The starting design is a 73-residue minibinder that lays two helices across the strands and adjoining loops of a phage head-tail adapter protein from Hyphomicrobiales.

Target sequence: MTARVFAPLPRILTRTFRETAPAVWLRHRDDGSTASDELVVRFHQATEEVDADGFVQQSGKPTAVCAKADALRLEPSRASGKAEAIFRNDGRDELIIDGRSYDVESCSHDGYGLLTLKLIG

Starting design: SNLKRREAKAERRLKVLNDEYEILKKTPDEPESRAKIRMLIKMIENDIKNGGIPESKLKDHEEIKSKFEELLQ

On binder helix 1, K9 and R13 form salt bridges with target D103 and E94, while R12, K15, V16, D19 and E20 line the target stretch from L26 to S36. On helix 2, K36 hydrogen-bonds to target S36, M39 and M43 cover a hydrophobic patch at target V24 and I96, and N46 reaches the target's G99 loop. All structures and effects on binding described here are computed by a model rather than measured. Each variant is made from the running best, initially the starting design, and compared with it.

K9M+R13M is predicted to be strongly deleterious. Methionine is long but uncharged, so it cannot sustain the salt bridges to target D103 and E94. That loss may be why the model can no longer place the binder reliably.

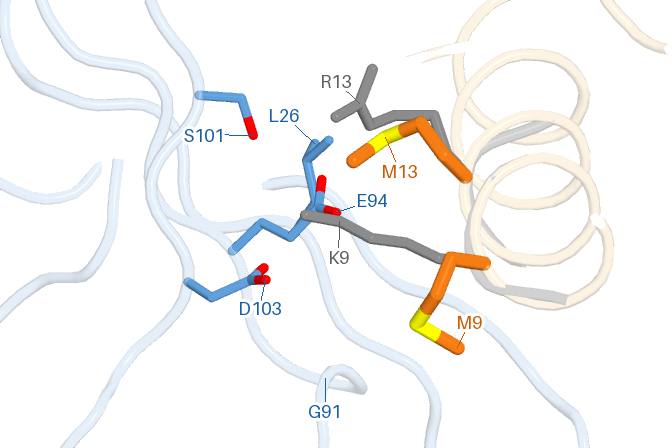
K9M+R13M laid onto the earlier pose near target L26, G91, E94, S101 and D103, with old side chains gray, new ones orange and target residues blue. The close-ups each come from a single predicted structure, whose polar contacts are dashed; some don't hold up in repeat predictions, and the text doesn't count them.

With V16H+E20T, predicted affinity decreases, and the binding mode becomes uncertain. Histidine may be too large and polar for valine's seat among target L26, H28 and T34, and threonine may fall short of target S36.

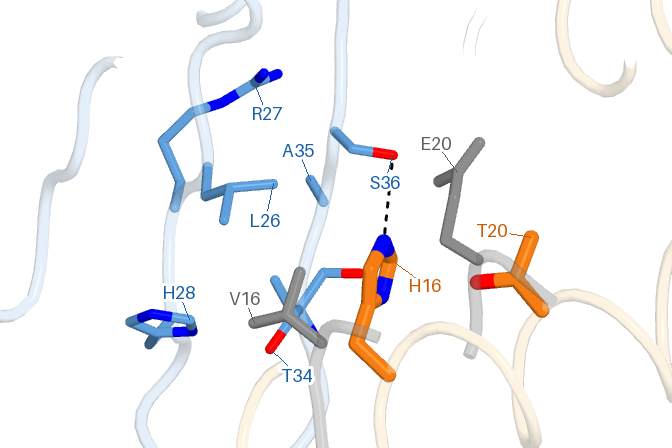
V16H+E20T beside target L26, H28, T34 and S36.

K15Y+M43R is a poorer predicted binder, with no dependable pose. A bulky ring replaces the flexible lysine against target H28 and T34, and a charge replaces the methionine on hydrophobic target I96. Either could be the cause.

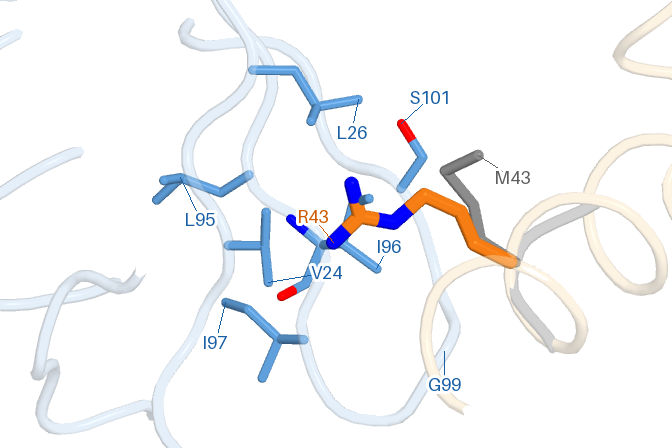
M43R laid onto the earlier pose near target V24, I96 and S101.

K36L makes the modelled interaction much weaker. Lysine hydrogen-bonds to both the backbone and side chain of target S36, which a leucine side chain cannot do. Although the new pose is unresolved, this single change suggests that the polar link matters.

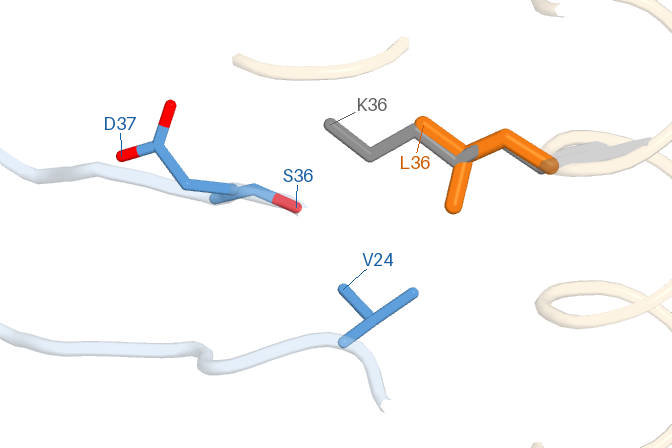
K36L laid onto the earlier pose near target V24, S36 and D37.

M43T+N46M increases predicted affinity greatly and becomes the running best. The smaller T43 still touches target I96, and M46 rests against target G99 in place of a backbone hydrogen bond. Elsewhere, binder R12 gains contact with target G91, binder E20 bonds to the target S36 backbone, and binder K9 trades its salt bridge for the target S101 backbone. The binder seems to settle differently, though neither change can be credited alone.

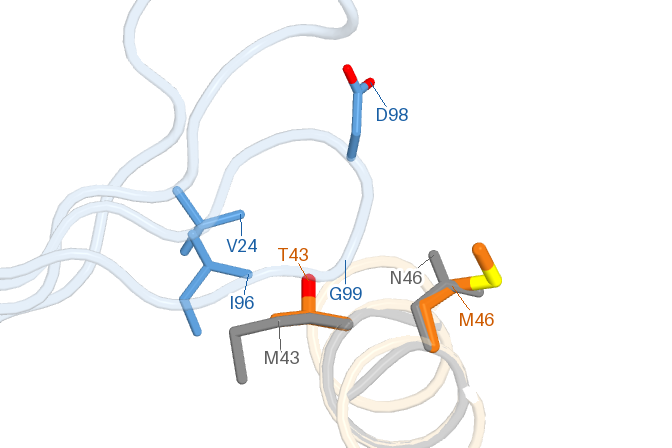
M43T+N46M near target V24, I96, D98 and G99, with the old binder laid onto the new pose.

R5A+M39Q is predicted to be very harmful. In the running best, binder R5 pairs with target D103, and binder M39 lies against target V24 and E38. Alanine removes the charge and glutamine makes a greasy contact polar, plausible reasons why no clear pose emerges.

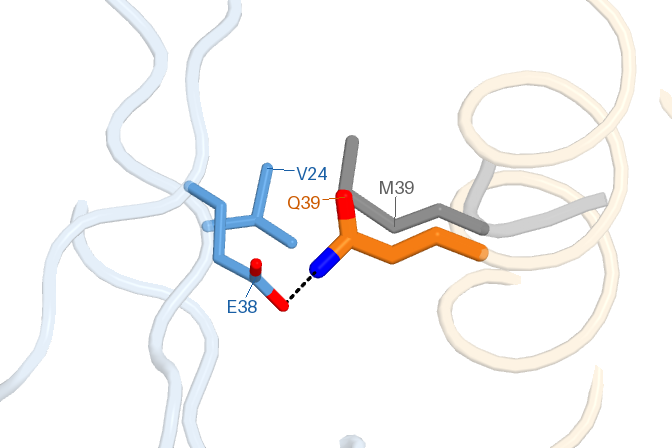
M39Q beside target V24 and E38.

With D19E+I23R the modelled interaction gets stronger, and both changes are carried forward. E19 keeps aspartate's contacts with target T34. I23 has no lasting partner, whereas the longer, polar R23 hydrogen-bonds to the backbone and side chain of target T34, a possible source of the gain.

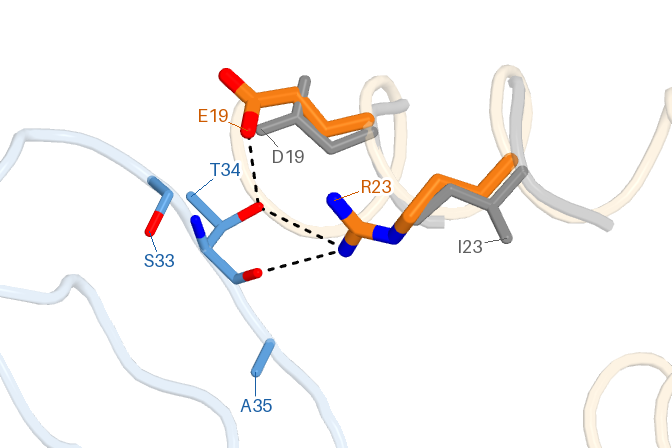
D19E+I23R beside target S33, T34 and A35.

T43V is predicted to be beneficial and joins the running best. Valine has threonine's shape with a methyl in place of the hydroxyl, and it touches target V24 as well as I96. A fully nonpolar side chain apparently suits this patch better. Binder R13 also gains contact with target L26.

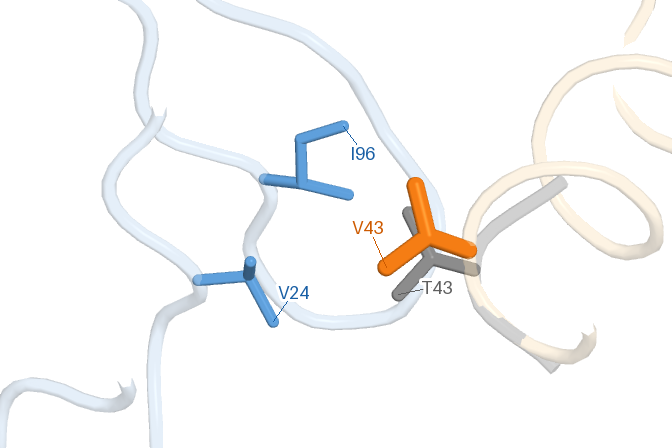
T43V beside target V24 and I96.

For R12H+V16Q, predicted affinity decreases sharply, and the model finds no trustworthy placement. Histidine probably cannot span target H28, G91 and D103 as R12 does, while glutamine brings a polar amide into valine's seat beside target L26.

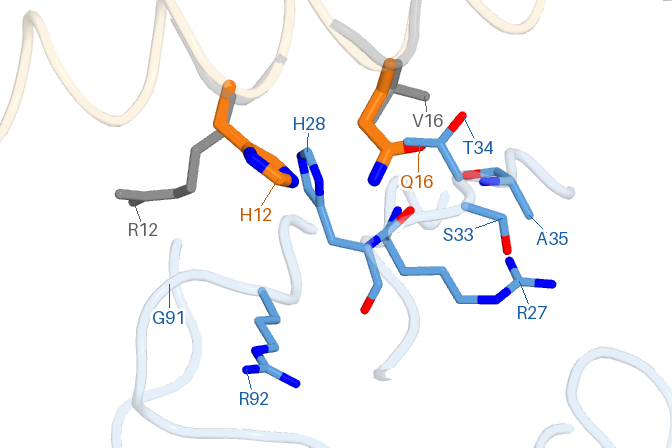
R12H+V16Q laid onto the earlier pose near target H28, T34 and G91.

R23D+V43N is a far poorer predicted binder. Its pose is uncertain, but the old contacts suggest reasons: aspartate cannot donate arginine's hydrogen bonds to target T34, and asparagine puts a polar group on target V24 and I96.

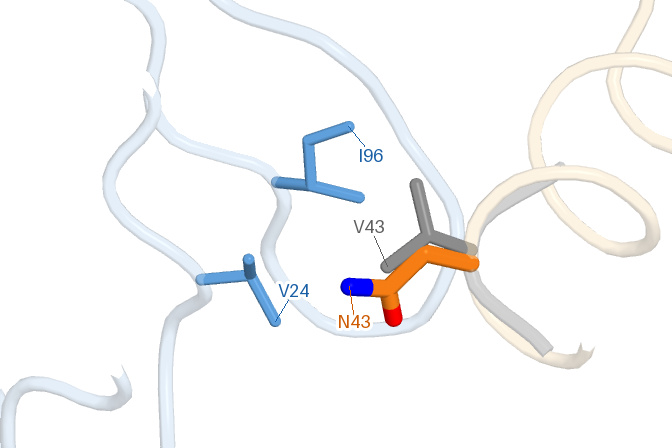
V43N laid onto the earlier pose near target V24 and I96.

R5K+E20K weakens the modelled interaction greatly and leaves the binder without a settled position. K5 keeps the charge that pairs with target D103, though with less reach. K20 reverses a charge and cannot accept hydrogen bonds from target S36 as glutamate can. The latter is chemically more drastic, but the two effects are not separated.

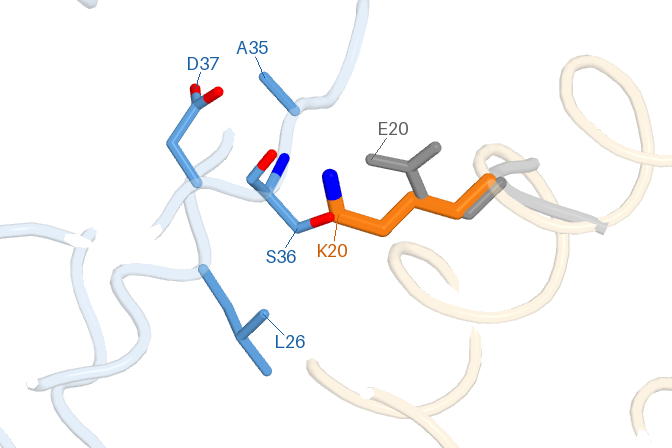
E20K laid onto the earlier pose near target L26, A35, S36 and D37.

R12S+K36H is predicted to be highly deleterious. S12 still hydrogen-bonds to target H28 but gives up arginine's contacts with target G91 and D103, while H36 remains bonded to target S36. Binder R23 also lets go of target T34, and binder E20 of the target S36 backbone, so the cost may be spread along helix 1.

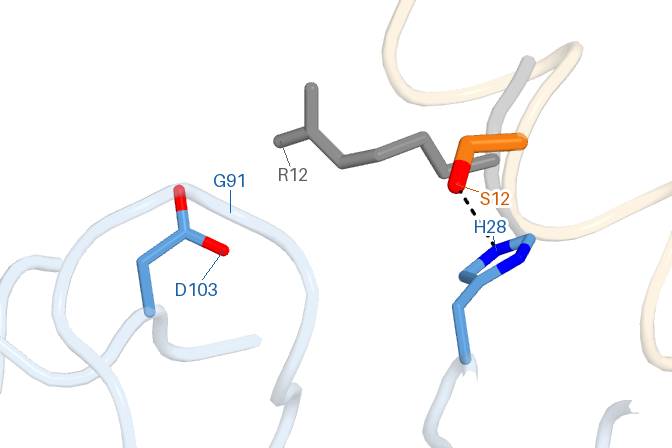
R12S beside target H28, G91 and D103.

With R23H+K36H, predicted affinity falls steeply, and no reliable complex is modelled. Histidine is shorter than either residue it replaces and mostly neutral, so it may serve less well in reaching target T34 and S36.

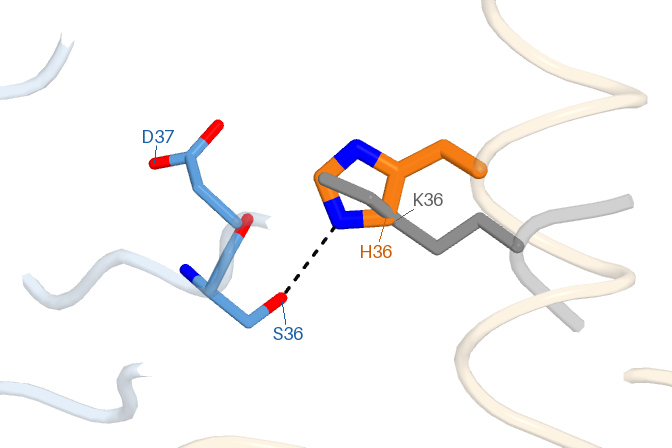
K36H beside target S36 and D37.

E19D+D47L is a better predicted binder and becomes the running best. Position 19 returns to aspartate with the same contacts to target T34. D47 only grazes the target, whereas L47 nestles against target I96, R100 and S101, which plausibly extends the hydrophobic contact. Meanwhile binder K9 exchanges its backbone bond for the salt bridge to target D103, and binder R23 keeps only its backbone bond to target T34.

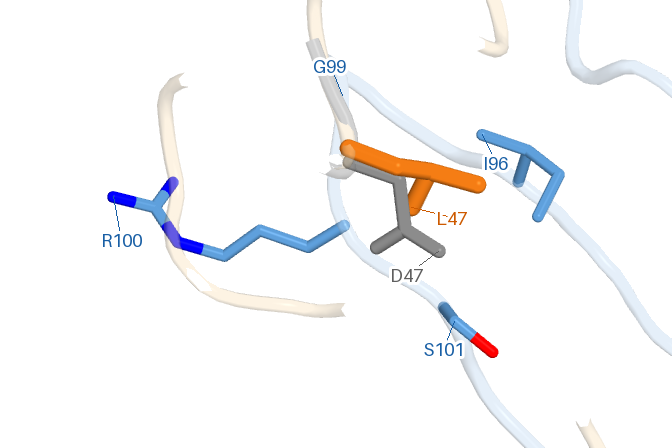
D47L beside target I96, G99, R100 and S101.

M46Y+N50T is predicted to be neutral and is not kept. Tyrosine lies against target G99 as methionine does, and threonine preserves asparagine's hydrogen bond to that residue's backbone. Both roles seem open to more than one side chain.

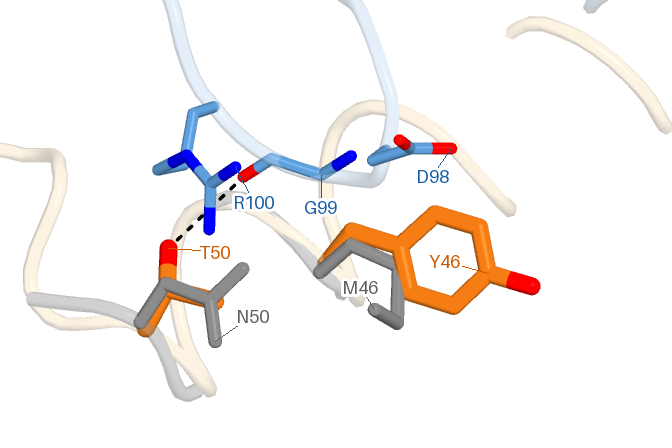
M46Y+N50T beside target D98, G99 and R100.

E22K+K49E is predicted to be harmless but brings no gain, so the running best stands. Neither position engages the target steadily before or after, which probably explains why charge reversal is tolerated.

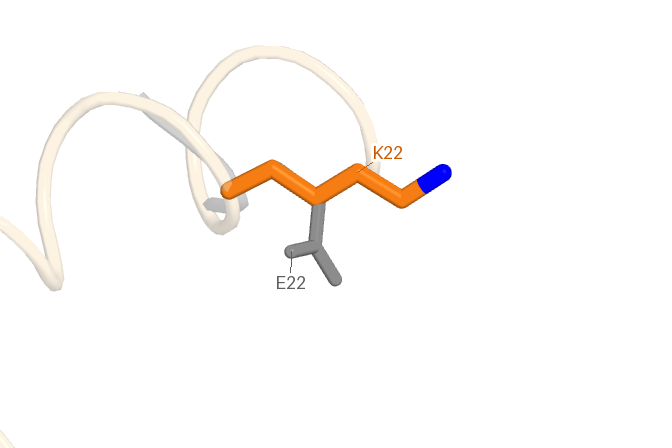
E22K, with no target residue close enough to be drawn.

K9R+R12Q leaves predicted affinity about the same and is not adopted. R9 keeps the salt bridge to target D103 and also reaches target Y102 and the backbone of I120 and G121. Q12 holds on to target H28 but loses target G91. Gains and losses may cancel, and a wider spread of contacts need not mean a better design.

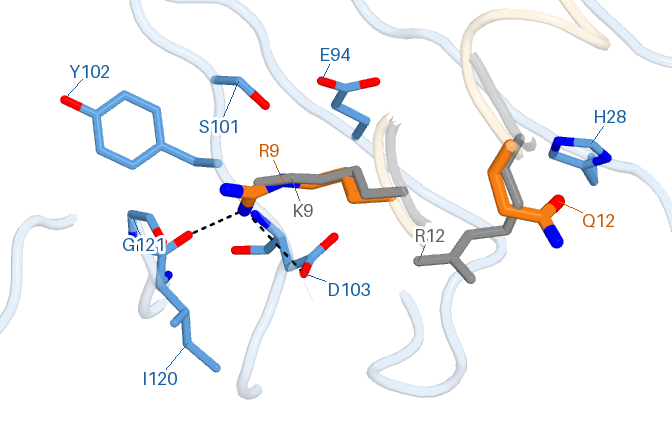
K9R+R12Q beside target H28, E94, S101, Y102, D103, I120 and G121.

The best design overall carries I23R+M43V+N46M+D47L. It is a far better predicted binder than the start, and its interface is modelled with confidence.

Final design: SNLKRREAKAERRLKVLNDEYERLKKTPDEPESRAKIRMLIKVIEMLIKNGGIPESKLKDHEEIKSKFEELLQ

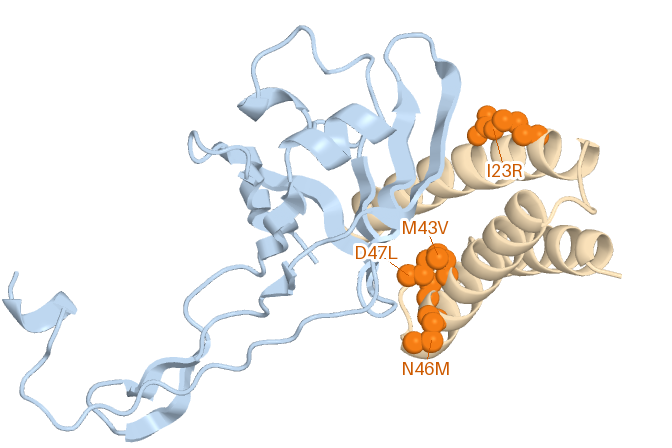
The whole final complex, with the target pale blue, the binder pale orange and side chains that differ from the start as orange spheres.

Against this target, the predictions favor a largely polar helix 1. Basic residues at binder positions 5, 9 and 13 meet target D103 and E94, and a compact, nonpolar V16 sits among target L26, H28 and T34. Position 12 engages target H28, with arginine or, at least alongside R9, glutamine. Along target T34 to S36, the favored set is either acid at binder position 19, glutamate at 20, and long hydrogen-bond donors at 23 and, on helix 2, at 36.

Further along helix 2, the predictions favor nonpolar side chains: M39, a small V43 and L47 around target V24 and I96, then methionine or tyrosine at 46 and a hydrogen-bonding residue at 50 for target G99. They disfavor leucine at binder position 36. They also argue against stripping the basic residues, reversing the charge at 20 or 23, and placing polar or charged groups at 16, 39 or 43, though these cautions rest mostly on paired changes.